Shaping a minibinder against a phenylalanine–tRNA ligase

An arginine on a loop, able to offer both a charged tip and a long hydrocarbon stem, marked our site on the beta subunit of phenylalanine–tRNA ligase from Bacteroidota. Every complex here was modeled, and every binding outcome was predicted from those models rather than measured.

The target sequence, possibly a single domain, was: MKVSYKWLKDYVDFDLTPQETADALTSTGLEVDSLEEVQSIKGGLQGLFVGKVLTCENHPNSDHLHITTVDLGKGEPQQIVCGAPNVAAGQKVIVADLGCVLYDGEESFTIKKGRLRGVDSFGMICAEDEIGVGTSHDGIIVLPEDAVVGTPAAEYYHLESDWDYRNRYYR

The starting binder, 69 residues long, was: MTPFEKFERLAEELLEEYKDAPPSEAIKALADLFVHWMIRAQGKGDEESAERIEEAADRLMEELEELAQ

Predicted starting complex, target first:
Amino acid sequence: MKVSYKWLKDYVDFDLTPQETADALTSTGLEVDSLEEVQSIKGGLQGLFVGKVLTCENHPNSDHLHITTVDLGKGEPQQIVCGAPNVAAGQKVIVADLGCVLYDGEESFTIKKGRLRGVDSFGMICAEDEIGVGTSHDGIIVLPEDAVVGTPAAEYYHLESDWDYRNRYYR
Amino acid sequence: MTPFEKFERLAEELLEEYKDAPPSEAIKALADLFVHWMIRAQGKGDEESAERIEEAADRLMEELEELAQ
């Protein structure tokens, strides 16, 4: 049997931590065999940040691509090649930084330094369906102007971990 | 399926979806698809797929530009 910590907090008003809740459940005769942290989005939005598109120029080797520089609030802006129809300077966006792992069903890929039509790219500006915050792929996510550059996407979307309580006497 | 094979299938679906739209709209959608699958190919270290995606996108863009005349 699995019991969600967040479900318990929604159902019953209490101020226990996940571990304190496990101890309390055990004291009532519901022995907790394991406590596991789970994520509502695969990968937990790790490696994704709010950024600002500082510049957006046509790609010299393609009329349909743009070379952007994007401020992630952590040093020098990053050059990112973007093919989305709606990209423009001044936008607040979600950026997958180098090393970010994204999932497509059971498959995954890692954001690496890339080369697109002869221009280096150091990240990906994301659409909703690429990171699991929605189903749209009409273009990149454009955030409200008040979104804070450098904010981790997990924080921006209020992504919360949950905890599963498992009892070995129920399967 | 390789990243190229996935790109090729999705590009065919895209062209059918846009068959009644101006070719310029299909070109924009294809450019987005191209970047997507190049990032995936490069992220997996699949240089052959990256090369093939680039060649296929070039051919499709040329065809669409011809229809736009």

That target arginine, R117, formed salt bridges with E54 and D58 on the binder's third helix. The binder's second helix supplied most other contacts, laying hydrophobic side chains against target H64, L65, L116 and M124, and pairing its R40 and K44 with target D104 and E107. Each mutant was made from, and compared with, the best design so far, the working design.

G43→S, in the second helix, was favored by the calculation. Glycine had offered a backbone hydrogen bond to target K112. Serine rested against K112 and hydrogen-bonded to the backbone of both T110 and K112, suggesting that a small polar side chain suited this stretch of exposed target backbone. The mutant became the working design.

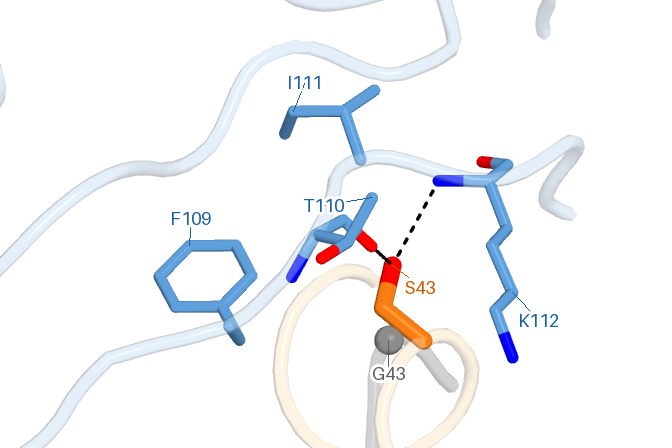
G43→S near target T110 and K112, with the old residue gray, the new orange and the target blue. Throughout, dashed lines are the polar contacts of just the one model drawn; only those that persist from model to model count as bonds in the text.

The calculation strongly disfavored R40→D + K44→F. Both original side chains had lain against target F109 and formed salt bridges, R40 with target D104 and E107, and K44 with E107. The mutant could not be placed reliably, but removing two positive charges and adding a negative one plausibly spoiled the match to this acidic patch.

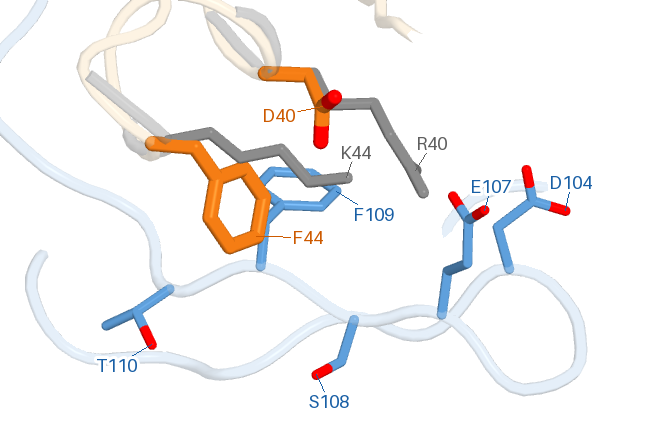
R40→D + K44→F overlaid on the earlier pose, near target D104, E107 and F109.

F34→L + I39→P was also heavily disfavored. Binder position 34 traded target L65 and R117 for L116, while position 39 moved from L116 to F109 and I111. Proline lacks the backbone hydrogen that a helix needs and may have strained the main binding helix, although losing the aromatic ring could also have mattered.

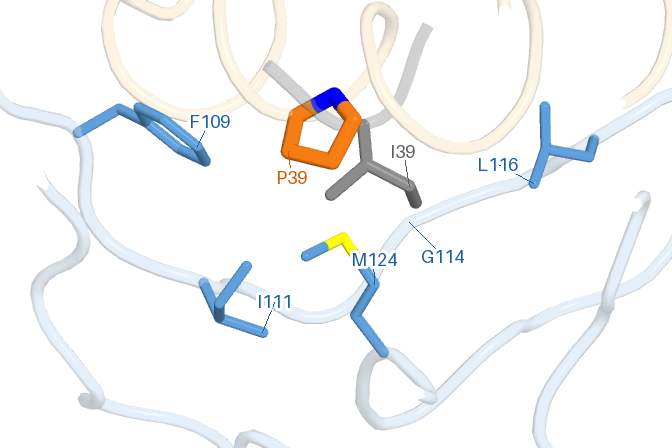
I39→P among target F109, I111 and L116.

H36→R + M61→Y came out favored. Binder H36 had hydrogen-bonded to target E130; arginine made a salt bridge there and also reached H137. On the third helix, tyrosine settled against target H64, which methionine had only grazed. Binder R40 gained a bridge to E130 too. Either charge pairing or ring contact could have helped, and both substitutions were carried forward.

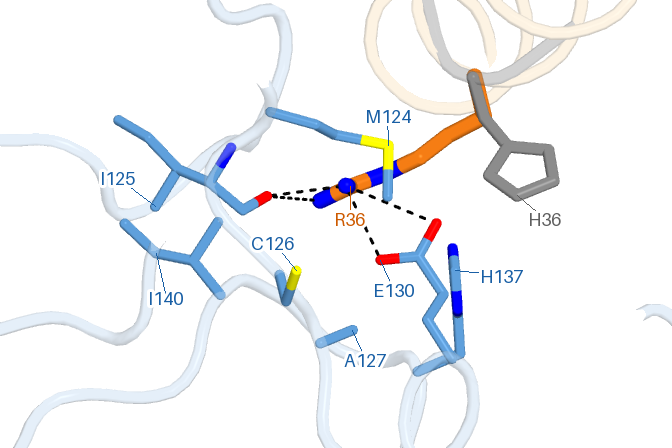
H36→R beside target E130 and H137.

D32→E left the prediction essentially unchanged and was not kept. The longer side chain exchanged contact with target P85 for a hydrogen bond to the G139 backbone. The backbone-to-backbone bond with target G83 survived, as one might expect of a bond that involves neither side chain.

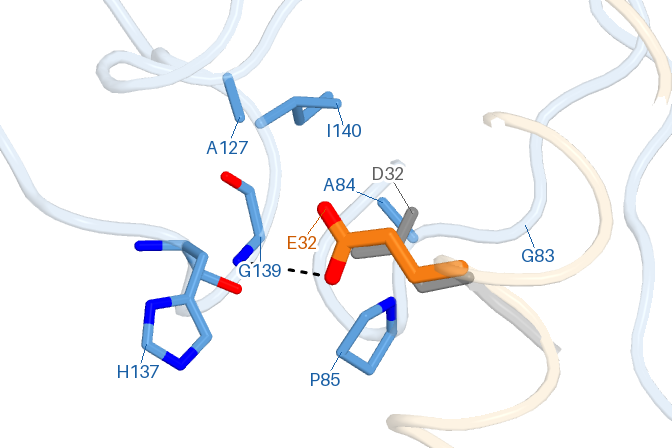
D32→E near target G83, P85 and G139.

R36→E + E54→M was sharply disfavored by the calculation. The salt bridge from position 36 to target E130 gave way to two neighboring negative charges, and methionine at 54 scarcely reached target R117, which glutamate had engaged. The pose shifted, and binder R40 lost its own bridge to E130. Repulsion seemed a likely contributor.

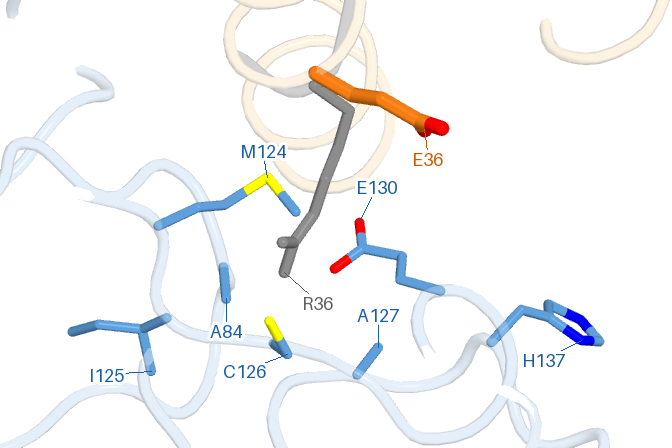
R36→E near target A127, E130 and H137.

The calculation had no real preference regarding K28→R + A57→N, so the working design stood. Arginine lay against target P85 just as lysine had. Asparagine turned a marginal contact with target R117 into a hydrogen bond, showing that an added bond need not improve predicted binding.

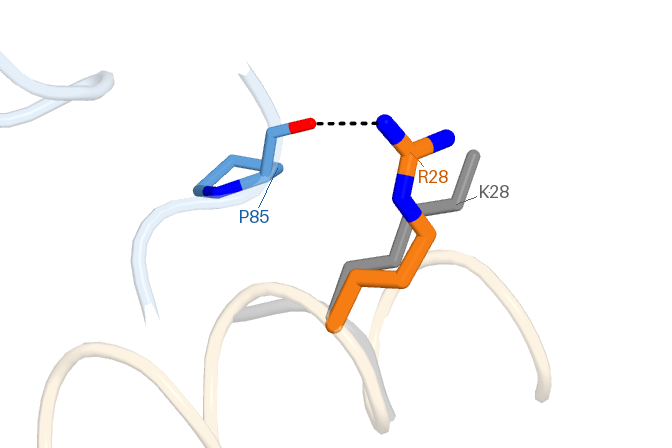
K28→R beside target P85.

M38→R + R40→L was disfavored. Arginine at 38 preserved contact with target L116 and added a hydrogen bond to the R115 backbone. Leucine at 40 still touched target F109 but surrendered the salt bridges to D104 and E130. Hydrophobic contact alone was perhaps insufficient there, though the two substitutions were not separated.

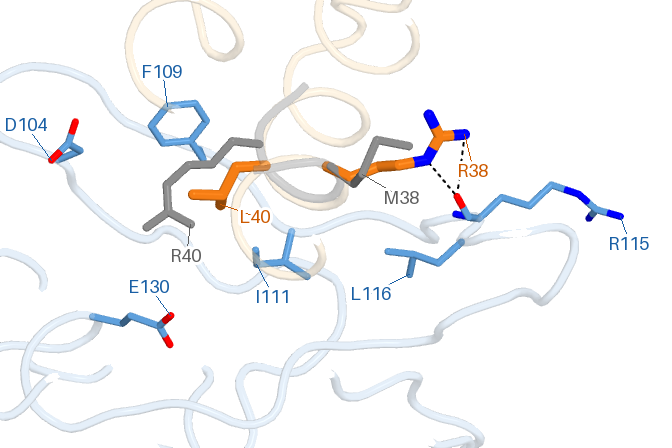
M38→R + R40→L with target D104, F109, L116 and E130.

E63→R, on the binder's third helix, was neither favored nor disfavored, and was dropped. Neither side chain made lasting contact with the target, which probably explained why even a charge reversal passed unnoticed.

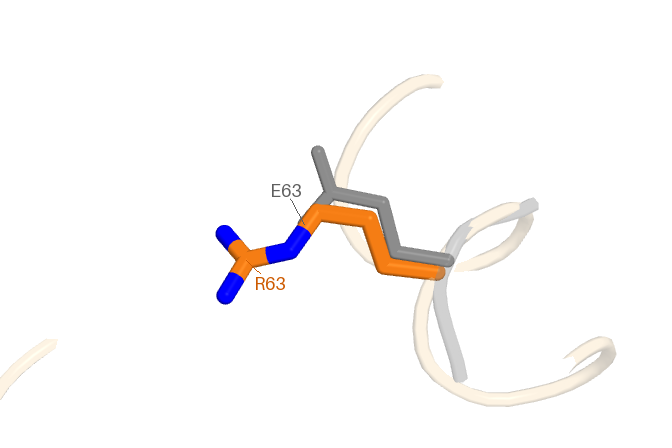
E63→R, with no target residue near enough to draw.

E54→L made no appreciable difference either and was set aside. Leucine lost a backbone hydrogen bond with target R117 but still leaned on that residue, presumably along its hydrocarbon stem. An acid at 54 thus looked dispensable, casting more suspicion on R36→E in the earlier pair.

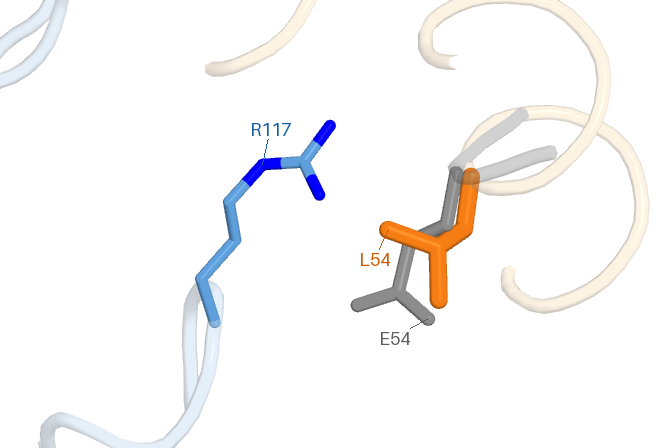
E54→L beside target R117.

The calculation favored W37→R + A50→E, and both entered the working design. Tryptophan, on the second helix, had only brushed target D104, whereas arginine formed a salt bridge with it. Position 50, on the third helix, had no stable target contact before or after. The new charge pair was the likelier explanation, but it was not tested alone.

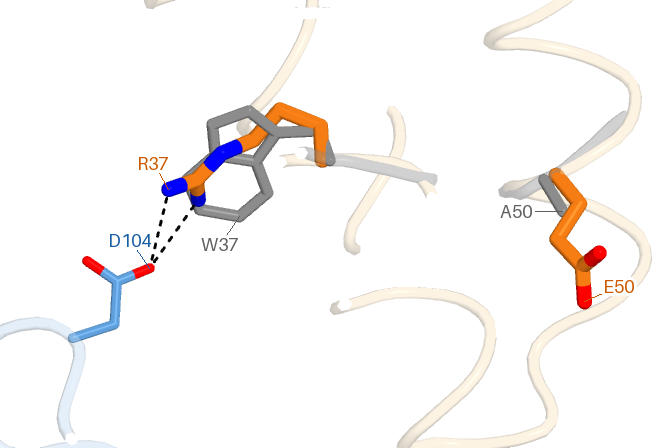
W37→R + A50→E with target D104.

Y61→Q came out about level, and tyrosine stayed. Glutamine hardly reached target H64, where the ring had rested, while binder R40 regained close contact with target D104. The ring therefore seemed optional, hinting that arginine at 36 had mattered more when the two arrived together.

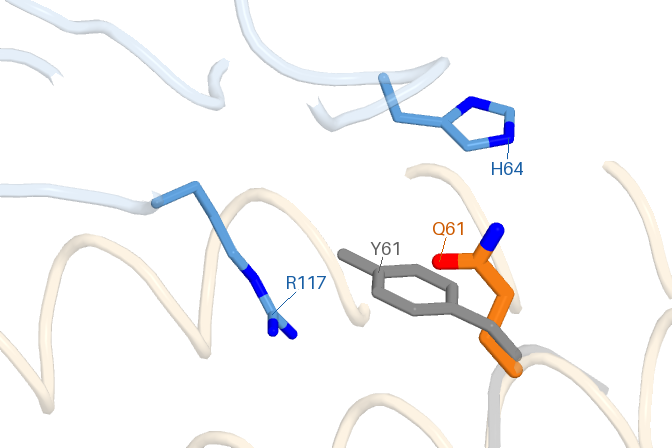
Y61→Q near target H64 and R117.

With I27→M + K28→G, the prediction again held steady, and neither substitution was retained. Methionine took over isoleucine's contact with target H64, while glycine gave up most of lysine's contact with P85. This end of the second helix appeared tolerant of quite different side chains.

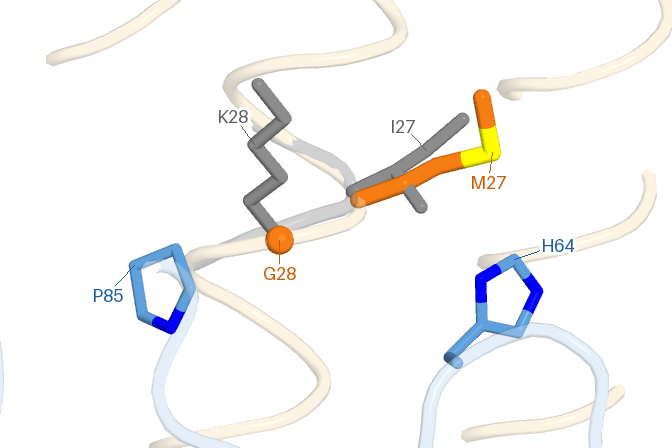
I27→M + K28→G beside target H64 and P85.

I39→L + S43→L was disfavored by the calculation. Leucine at 39 kept target M124 but lost F109. Leucine at 43 pressed against target F109, I111 and K112, without the hydrogen bonds that serine had made to T110 and K112. Covering polar backbone with a bulky hydrophobic group may have been a poor exchange.

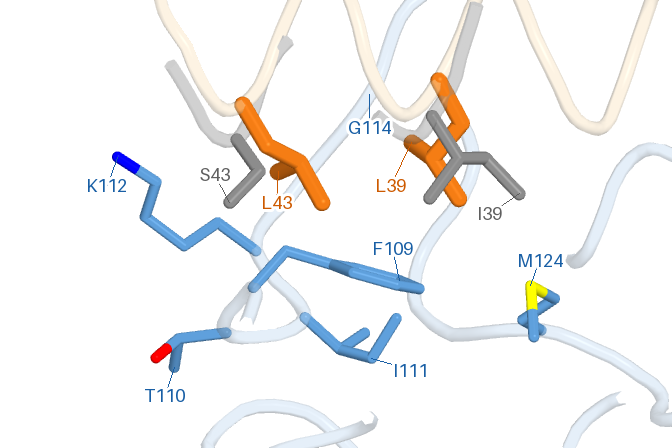
I39→L + S43→L near target F109, T110, K112 and M124.

R40→K + D58→N was likewise disfavored. Lysine retained target D104 and F109 but not the bridge to E130, perhaps because its compact charged tip could not span two acids as arginine's broad one had. Asparagine at 58 reduced a salt bridge with target R117 to a hydrogen bond. Either loss could have been responsible.

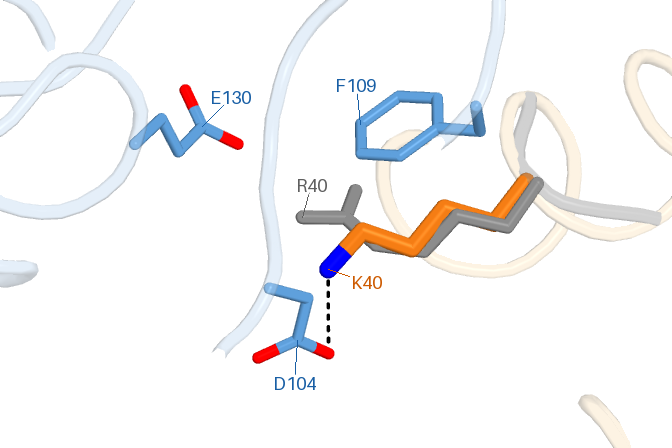
R40→K among target D104, F109 and E130.

The calculation disfavored F34→W + R40→F. Tryptophan held on to target L65 and R117 and added L116. Phenylalanine at 40 lay against target D104 and F109 but could not replace the salt bridges to D104 and E130. Elsewhere, binder E54 lost hold of target R117, and binder E17 approached the like-charged target D138. The added bulk apparently did not offset these changes.

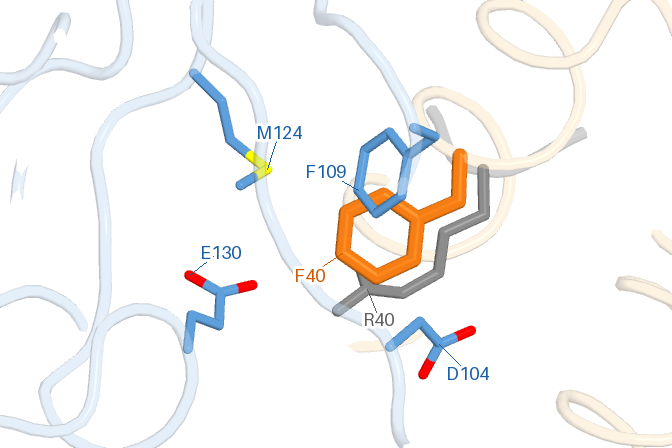
R40→F near target D104, F109 and E130.

R36→L + Y61→H was disfavored by a wide margin. Histidine maintained tyrosine's contact with target H64. Leucine touched target M124 and E130 but lost H137 and the salt bridge, putting a hydrocarbon beside an acid. Since position 61 had tolerated glutamine, the loss of arginine was the more probable cause.

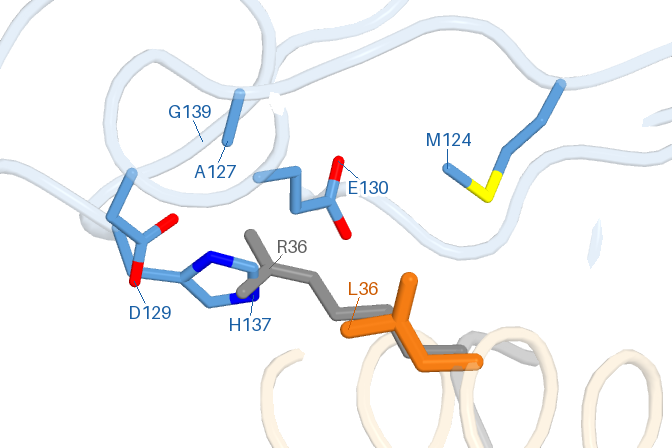
R36→L near target M124, E130 and H137.

I39→L alone was neither favored nor disfavored, and isoleucine was kept. Leucine again held target M124 and released F109, while binder V35 moved from target G83 to L116. That neutral result pointed to S43→L as the damaging member of the earlier pair.

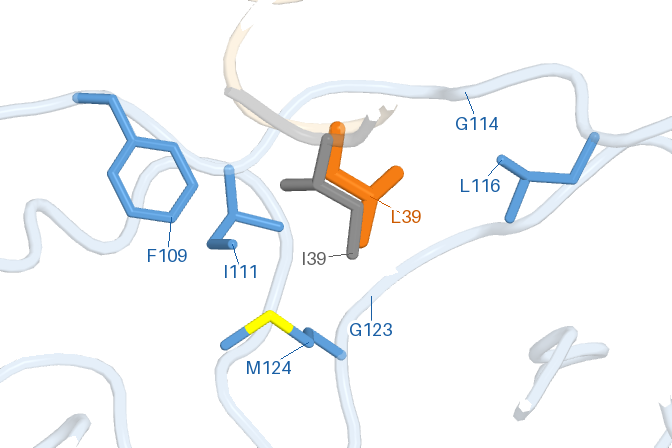
I39→L among target F109, L116 and M124.

The best design overall was therefore G43→S + H36→R + M61→Y + W37→R + A50→E, which had a confidently modeled interface and was strongly favored over the start. Its sequence was: MTPFEKFERLAEELLEEYKDAPPSEAIKALADLFVRRMIRAQSKGDEESEERIEEAADRLYEELEELAQ

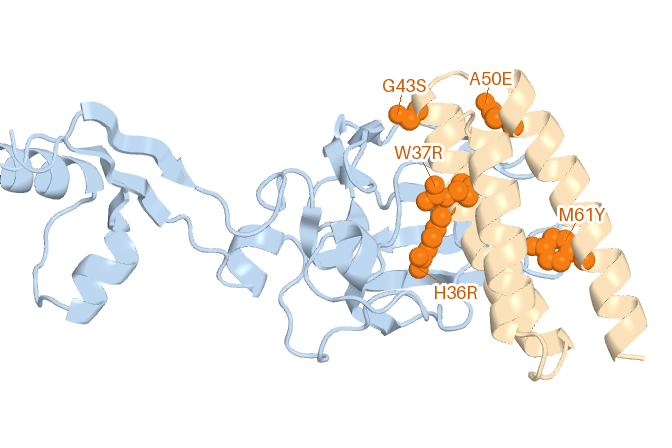
The final complex, with the target pale blue, the binder pale orange and the substituted side chains as orange spheres.

What the predictions favored was a second helix presenting positive charge to the target's acids: binder R36 to E130, R37 to D104, R40 to both, and K44 to E107. The evidence was strongest for arginine at 36 and 40, since every mutant replacing either was disfavored, though each carried a second substitution. Binder position 43 was best served by a small hydrogen-bonding residue, serine, facing the target backbone at T110 and K112.

Around these, the favored models kept hydrophobic binder F34, V35, M38 and I39 against target L65, L116, F109 and M124, and an acidic D58 paired with target R117. Binder positions 27, 28, 32, 54, 57, 61 and 63 each accepted a replacement, and 39 accepted leucine. The predictions argued against acidic or hydrophobic residues at 36 and 40, a bulky hydrophobic residue at 43 and, more tentatively, proline within the binding helix.